Researcher: The target is Regulator of ribonuclease activity B domain-containing protein: MSKVIAALLDTSYQDTQLLISNDEKGDNFSEFRAVDFTLYAKTREKGELAAGFINDNNYGKATYEDVENNHRIKVVINMPTTQNILCSVSGLMTCLAALYDLQYDGWGCVLQTNE

The starting nanobody, numbered sequentially along its chain, is: EVQVVESGGGLVQPGGSLRLSCAASGFSFSEYGVWVGWYRQAPGNQHERVAMIFSRGLTNYPDSVKGRFTISRDNAKNTGYLQMNSLKSEDTAVYYCATLVSLGGGLEEKYWGQGTQVTVSS

Predicted complex (target, then binder):
Amino acid sequence: MSKVIAALLDTSYQDTQLLISNDEKGDNFSEFRAVDFTLYAKTREKGELAAGFINDNNYGKATYEDVENNHRIKVVINMPTTQNILCSVSGLMTCLAALYDLQYDGWGCVLQTNE
Amino acid sequence: EVQVVESGGGLVQPGGSLRLSCAASGFSFSEYGVWVGWYRQAPGNQHERVAMIFSRGLTNYPDSVKGRFTISRDNAKNTGYLQMNSLKSEDTAVYYCATLVSLGGGLEEKYWGQGTQVTVSS
């Protein structure tokens, strides 16, 4: 099994577990909200390059920041968290991490519990 | 209110071991964006990060402690841990736990504990 395929399977599992937890807390998956995806690069140059690629291709709003010598790329996307949409975007982040040699650290958002 | 509380410090001889705990309340480690870091400060020095564990379990250590210190987390117990082995006198410091909590939309806050003293002395 390729390392990327294994990473995608792991990401899908972790995404689903978080979605189950969010559902138990009453999240309305269909509501748009700002979703944060976090990746870490090994160098400033790699981090800025990956953020630029994401911004240039309109995958989301990517911001590079050096946080205590961690080269963090935070990608913010206004989106619903229905399983197919969320897992597809999180899978894209997993693939970008493989392509740019990043560590993908998952996603999160403020839950939308209003009726 | 968010609180972070360290425990497990004490006096130990060189070569000994200690396990520090970092108990959090007011938020859940299961929330996205929560990472845990251990820092230490000896008198007259700035804070030095000695371990970090990211939300998906990857870890990072400086060379000064690599192979001797191990960070872990138990999300069900809302607790981080720092296992310190092969302790040396230069490890003597106040150890602080910090957590970074994502608030969503790119916003975040960092919470610090009060510190726990570790003394490595014959």
């Amino acid at each position: 099994m390729s390392k990327v395929i294994a990473a995608l399977l792991d990401t899908s599992y972790q995404d689903t577990q978080l979605l189950i937890s969010n559902d138990e807390k009453g999240d309305n998956f269909s509501e748009f909200r700002a979703v944060d995806f976090t990746l870490y690069a090994k160098t400033r140059e790699k981090g800025e390059l990956a953020a630029g690629f994401i911004n240039d291709n309109n995958y989301g709003k990517a911001t590079y920041e050096d946080v205590e010598n961690n080269h963090r790329i935070k990608v913010v996307i206004n989106m619903p968290t229905t399983q197919n949409i969320l897992c597809s975007v999180s899978g894209l982040m997993t693939c970008l991490a493989a392509l740019y040699d990043l560590q993908y650290d998952g996603w999160g958002c403020v839950l939308q519990t209003n009726e | 209110e968010v609180q972070v509380v360290e425990s497990g410090g004490g006096l130990v001889q060189p070569g000994g071991s200690l396990r520090l705990s970092c108990a959090a309340s007011g938020f859940s480690f299961s929330e996205y964006g929560v990472w845990v870091g251990w820092y230490r400060q000896a008198p007259g020095n700035q804070h030095e990060r000695v371990a970090m564990i990211f939300s998906r379990g990857l870890t990072n250590y400086p060379d000064s402690v690599k192979g001797r210190f191990t960070i872990s987390r138990d999300n069900a117990k809302n607790t981080g841990y720092l296992q310190m082995n092969s302790l040396k006198s230069e490890d003597t410091a106040v150890y602080y736990c910090a957590t970074l909590v994502s608030l969503g939309g790119g916003l975040e806050e960092k919470y610090w504990g009060q510190g726990t003293q570790v003394t490595v002395s014959s």

Modeller: All structures and outcomes here come from computation and interface scoring, not from experiment.

Researcher: The first step is L103A in the binder's CDR3, where the leucine only grazes target V110. What happens?

Modeller: It is inferior by the score, so the starting design remains the current lead. No reliable binding pose is predicted, which so faint a contact does little to explain.

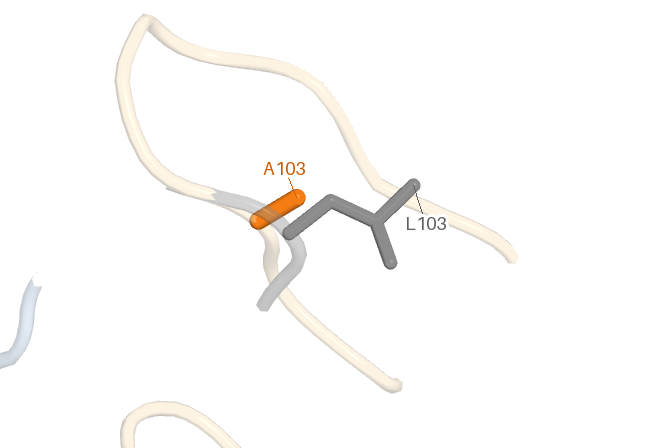
L103A, with the old side chain gray and the new orange; target residues, blue in these close-ups, are too distant to appear here. Only one of the repeated predictions is pictured each time, with dashes for its possible hydrogen bonds; the discussion ignores those that don't recur across predictions.

Researcher: What about G104K with G106N, also in CDR3? Binder G104 brushes target D36 and V110, and binder G106 hydrogen-bonds to D36 through its backbone.

Modeller: The pair is far inferior by the score, and the nanobody cannot be placed with confidence. The loop may need glycine's small size or flexibility, though either mutation could be responsible.

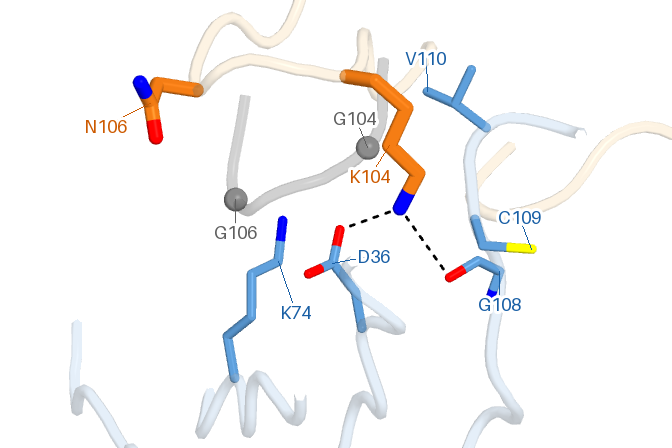
G104K and G106N near target D36, K74 and V110.

Researcher: In CDR2, R56 forms a salt bridge with target D10, hydrogen-bonds to Q14 and, through its backbone, to D105, and lies against Q14, Y104 and D105. How does R56E fare?

Modeller: By the score it is far inferior, with no dependable pose. Glutamate would put a negative charge beside the target's acidic D10 and D105, probably turning attraction into repulsion.

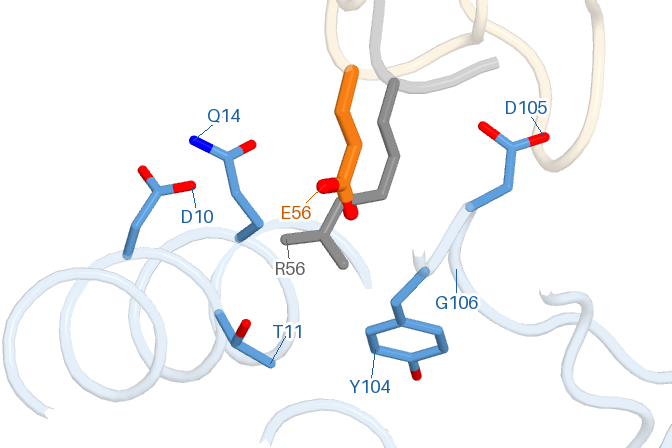
R56E among target D10, Q14, Y104 and D105.

Researcher: And Y32R with E108S? Y32 in CDR1 rests on target G106, W107 and G108 and hydrogen-bonds to the backbone of that G106. E108 in CDR3 forms salt bridges with target R72 and K74.

Modeller: This step is far inferior by the score and leaves the complex uncertain. Losing the aromatic packing, the charge pairing or both could account for it.

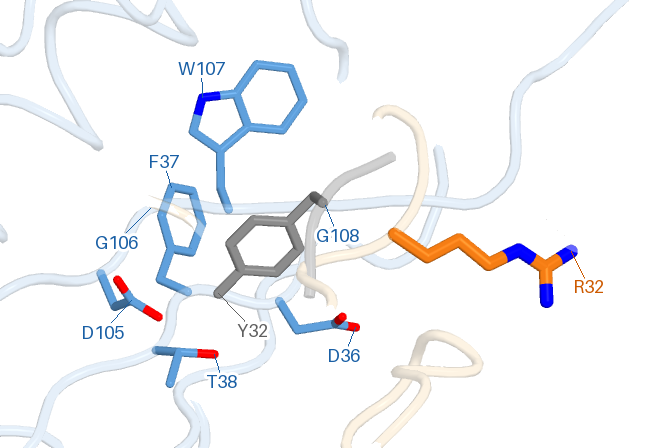
Y32R beside target G106, W107 and G108.

Researcher: What does R56A do, replacing the arginine that pairs with target D10 and lies along Q14, Y104 and D105?

Modeller: It is inferior by the score, and no trustworthy pose emerges. Alanine introduces no repelling charge, so the arginine's own charge and reach appear to matter.

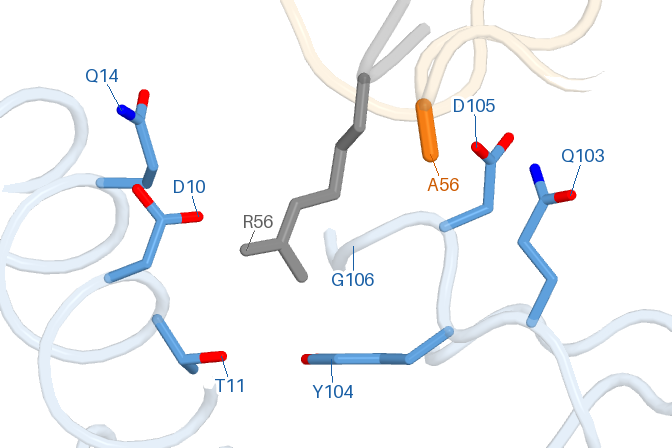
R56A with target D10, Q14, Y104 and D105.

Researcher: G105 in CDR3 hydrogen-bonds to target D36 through its backbone. What about G105R?

Modeller: The score is about level, and the mutation is not kept. The arginine merely skims target A34 and D36, without that hydrogen bond. Binder Y32 leaves target G106 and W107 and meets C109. There seems to be room for a long side chain at 105, but little for it to grip.

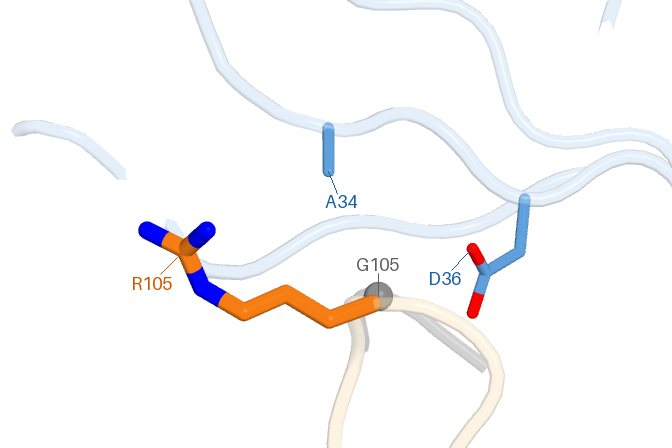
G105R beside target A34 and D36.

Researcher: Take Y32W with G106S. The tyrosine sits on target G106 through G108, and the binder glycine's backbone bonds to target D36.

Modeller: Together they are inferior by the score, with no clear docking arrangement. The larger ring may fit poorly, or serine may disturb the CDR3 backbone; this step cannot separate the two.

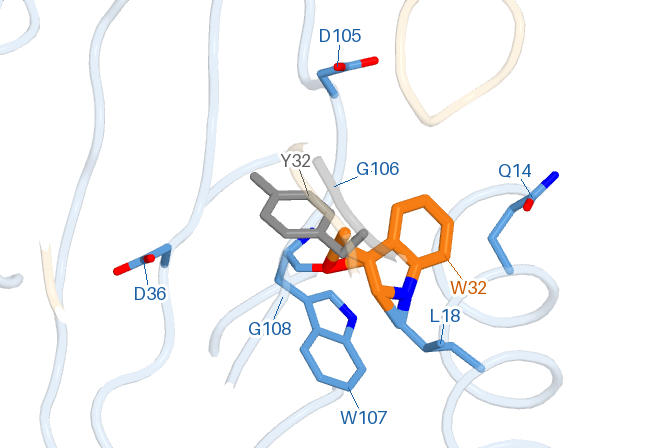
Y32W near target L18, G106, W107 and G108.

Researcher: How about Y32I with L100K? That changes the same tyrosine on target G106 through G108, plus a CDR3 leucine that just reaches target R72.

Modeller: The score rates it inferior, and its pose is unresolved. Isoleucine lacks tyrosine's ring and hydroxyl, while lysine brings positive charge toward an arginine. Either might hurt.

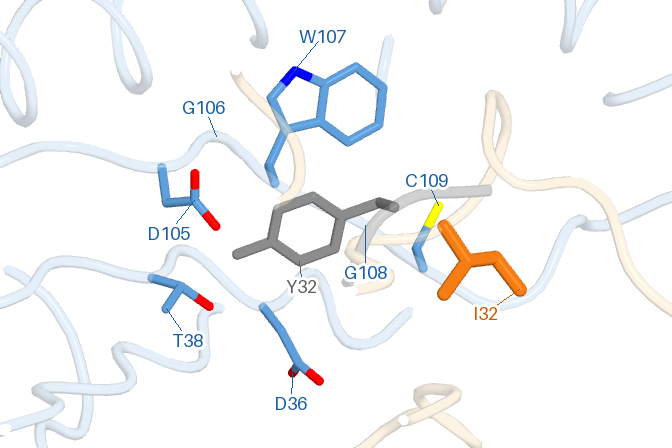
Y32I beside target G106, W107 and G108.

Researcher: What of G104Y alone, at the glycine lightly touching target D36 and V110?

Modeller: It is inferior by the score and yields no convincing complex. This suggests that the position suits glycine better than a bulky residue, perhaps because of the loop's shape.

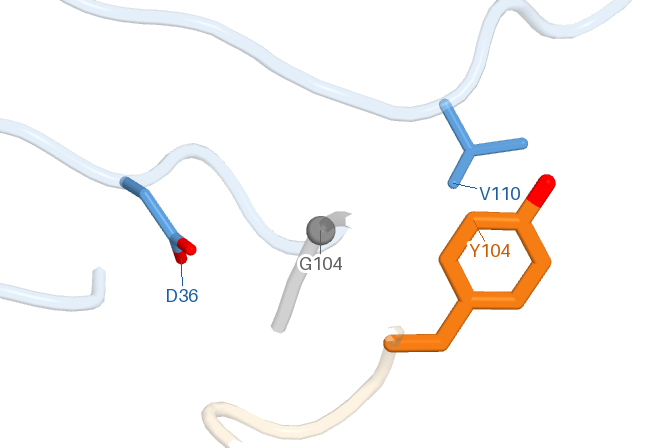
G104Y with target D36 and V110.

Researcher: Next is R56S with G105S, changing the arginine paired with target D10 and a glycine bonded to target D36.

Modeller: That is far inferior by the score, with no reliable placement. The single mutations at binder 56 make the lost arginine the likelier cause, though G105S may contribute.

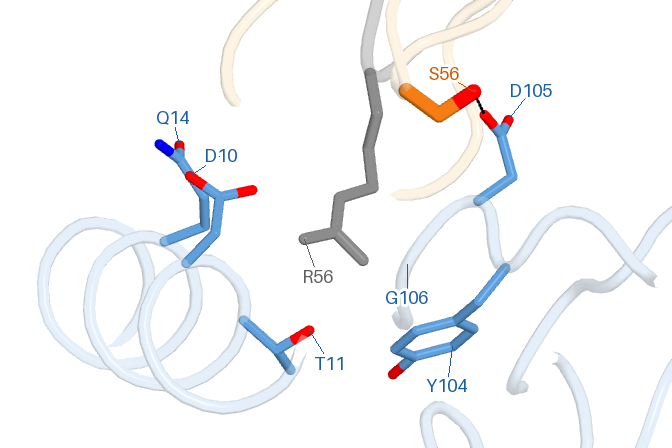
R56S among target D10, Q14, Y104 and D105.

Researcher: And L100A, where the leucine has only marginal contact with target R72?

Modeller: The score is essentially unchanged, so the starting design is still the current lead. Alanine makes no lasting target contact. Elsewhere, binder E31 forms a salt bridge with target K25 and binder M52 meets target E68, while binder Y32 loses target G106 and W107. The leucine seems to add little.

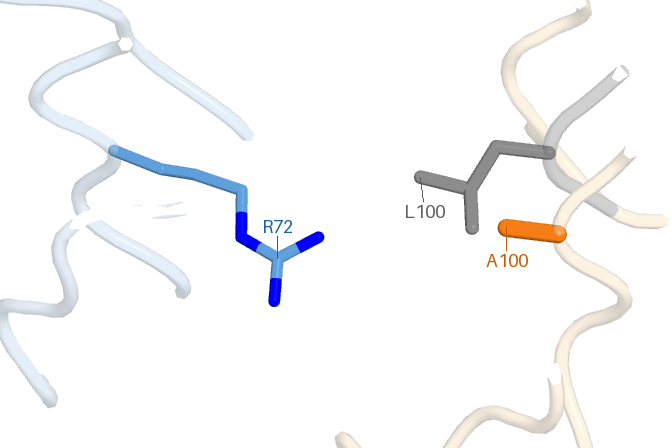
L100A near target R72.

Researcher: G33 in CDR1 has no consistent contact with the target. What does G33N do?

Modeller: It is superior by the score and becomes the current lead. The asparagine rests against target T38 and hydrogen-bonds to both the backbone and side chain of D105. Binder W35 now packs against target E68, and binder S102 bonds to target K74, although binder Y32 gives up target G106 and W107. A short amide probably helps by reaching polar groups that glycine cannot.

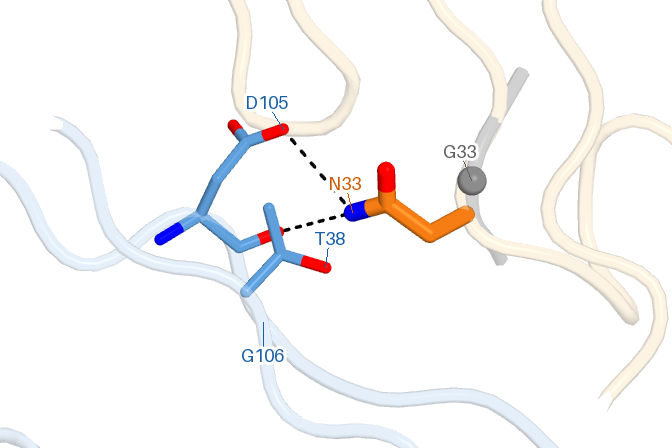
G33N with target T38, D105 and G106.

Researcher: In that lead, F54 in CDR2 lies against target Y40 and N70. How does F54Y compare?

Modeller: It scores about the same and is not carried forward. Tyrosine packs against target Y40 and D105 and hydrogen-bonds to N70. That bond may only repay the cost of taking the hydroxyl out of water.

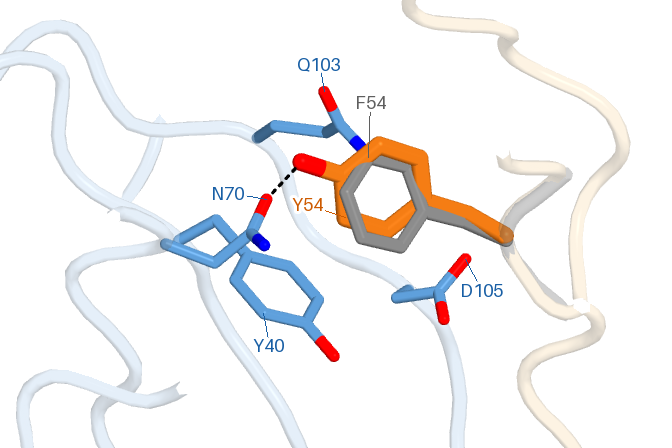
F54Y beside target Y40, N70 and D105.

Researcher: What about R56G with L100Y? The arginine engages target D10, Y104 and D105, and the leucine grazes target V67 and R72.

Modeller: By the score the pair is far inferior, and the prediction settles on no firm pose. That fits the other replacements of binder R56, but the tyrosine's share is unknown.

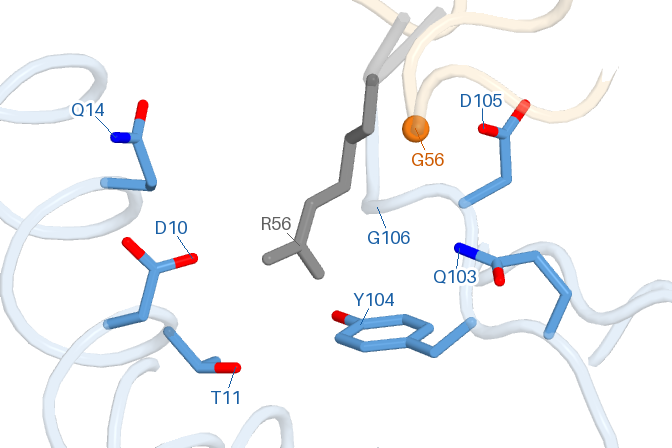
R56G among target D10, Y104 and D105.

Researcher: K110 in CDR3 forms a salt bridge with target E68. What follows from K110N?

Modeller: The result is far inferior by the score. Asparagine hardly reaches target E68, and binder R56 shifts its salt bridge from target D10 to D15 while settling against Q14. A long, positive side chain is probably needed to pair with E68, though the shift may also count.

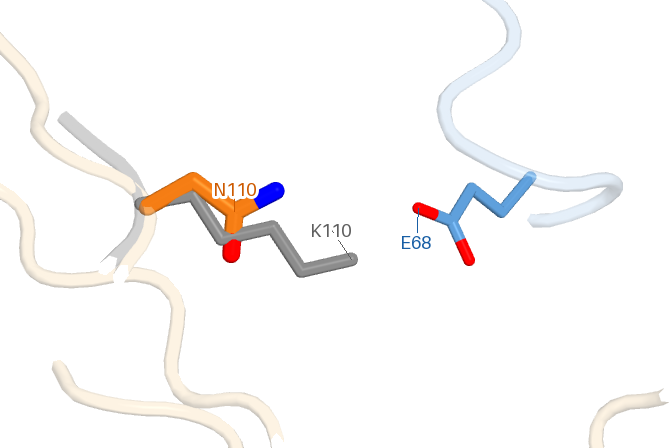
K110N beside target E68.

Researcher: And L58S in CDR2, where the leucine leans on target Q103?

Modeller: This mutation is superior by the score and joins G33N in the current lead. Serine hydrogen-bonds to target Q103. A small hydroxyl plausibly suits that polar amide better than a greasy side chain does.

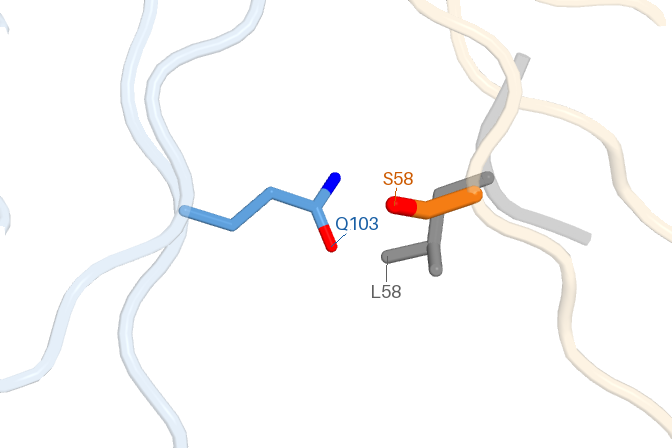
L58S beside target Q103.

Researcher: Consider S55A with G104L. S55 in CDR2 bonds through its backbone to target D105, and binder G104 brushes target A34 and D36.

Modeller: The score puts it far inferior, without a credible pose. Alanine could in principle keep a backbone bond, and every larger residue tried at 104 accompanies a decline. Leucine is therefore suspect, but neither mutation is isolated.

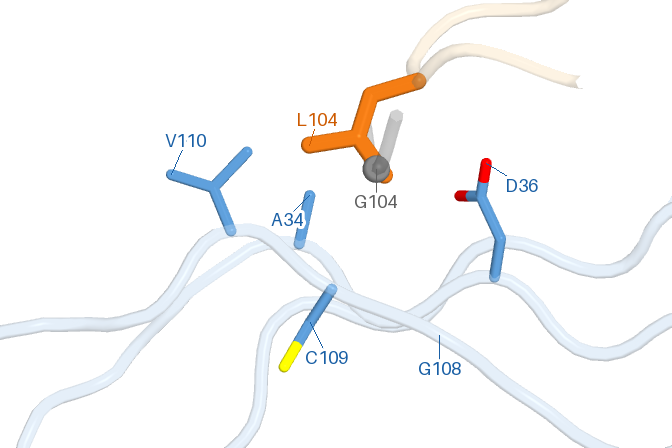
G104L near target A34, D36 and V110.

Researcher: What about G105A with E108T? The glycine's backbone bonds to target D36. The glutamate pairs with target R72 and K74 but also sits near the like-charged E65.

Modeller: That step is far inferior by the score. Alanine keeps the backbone bond, and threonine hydrogen-bonds to target R72 and K74. Trading salt bridges for neutral hydrogen bonds is the likelier cost, although the alanine cannot be cleared.

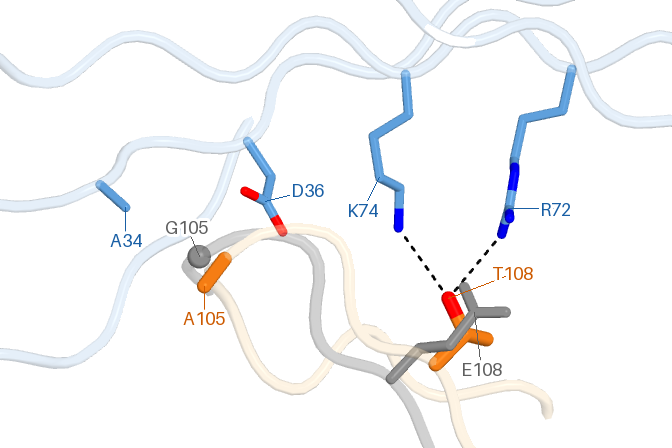
E108T and G105A with target A34, D36, R72 and K74.

Researcher: And E31G with M52I? In the current lead, E31 in CDR1 lies against target K25 and forms a salt bridge with it, while M52 in CDR2 rests on target N70.

Modeller: The pair is superior by the score and is kept. Glycine only skims target G108 and C109, isoleucine scarcely meets N70, and binder N33 regains packing against target T38. These contacts do not readily explain the gain. CDR1 may sit more comfortably, but neither mutation can be credited alone.

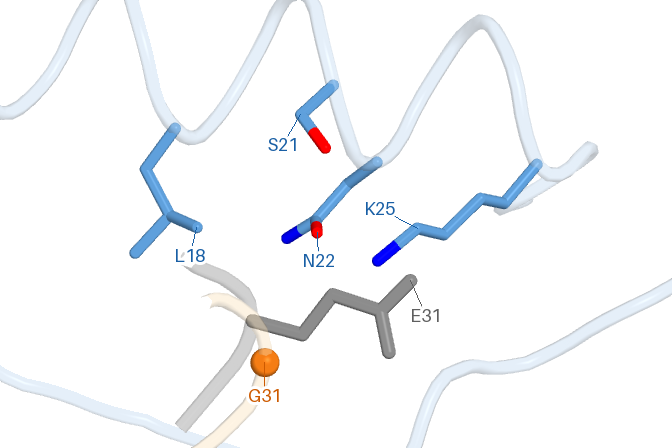
E31G near target L18, S21, N22 and K25.

Researcher: Which design is best overall?

Modeller: The one carrying E31G, G33N, M52I and L58S. It is far superior to the start by the score, and its interface is predicted with confidence. Its sequence is: EVQVVESGGGLVQPGGSLRLSCAASGFSFSGYNVWVGWYRQAPGNQHERVAIIFSRGSTNYPDSVKGRFTISRDNAKNTGYLQMNSLKSEDTAVYYCATLVSLGGGLEEKYWGQGTQVTVSS

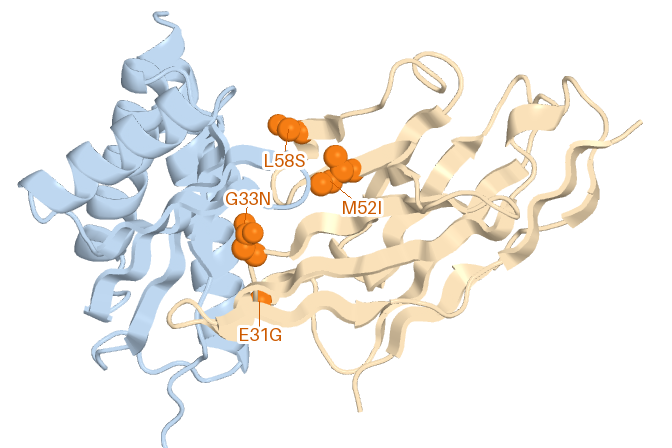
The whole final complex, with the target pale blue, the binder pale orange and the side chains that differ from the start as orange spheres.

Researcher: What does this target want from a binder?

Modeller: The predictions favor matched charges. Binder R56 pairs with target D10 and lies along target Y104 through G106, and binder E108 faces target R72 and K74. Target E68 is met by the binder's positive K110 and framework R49, with aromatic W35 and Y39 packed against it.

They also favor small polar residues: binder N33 and the backbone of S55 at target D105, binder S58 at target Q103, and binder S102 at target K74. Either phenylalanine or tyrosine at binder 54 suits target Y40 and N70. In CDR3, the backbones of G105 and G106 bond to target D36, though position 105 tolerates arginine.

The predictions argue against replacing binder R56, neutralizing K110 or adding bulk at 104. Changing binder Y32, G106 or E108 also looks risky, but that evidence comes only from paired mutations.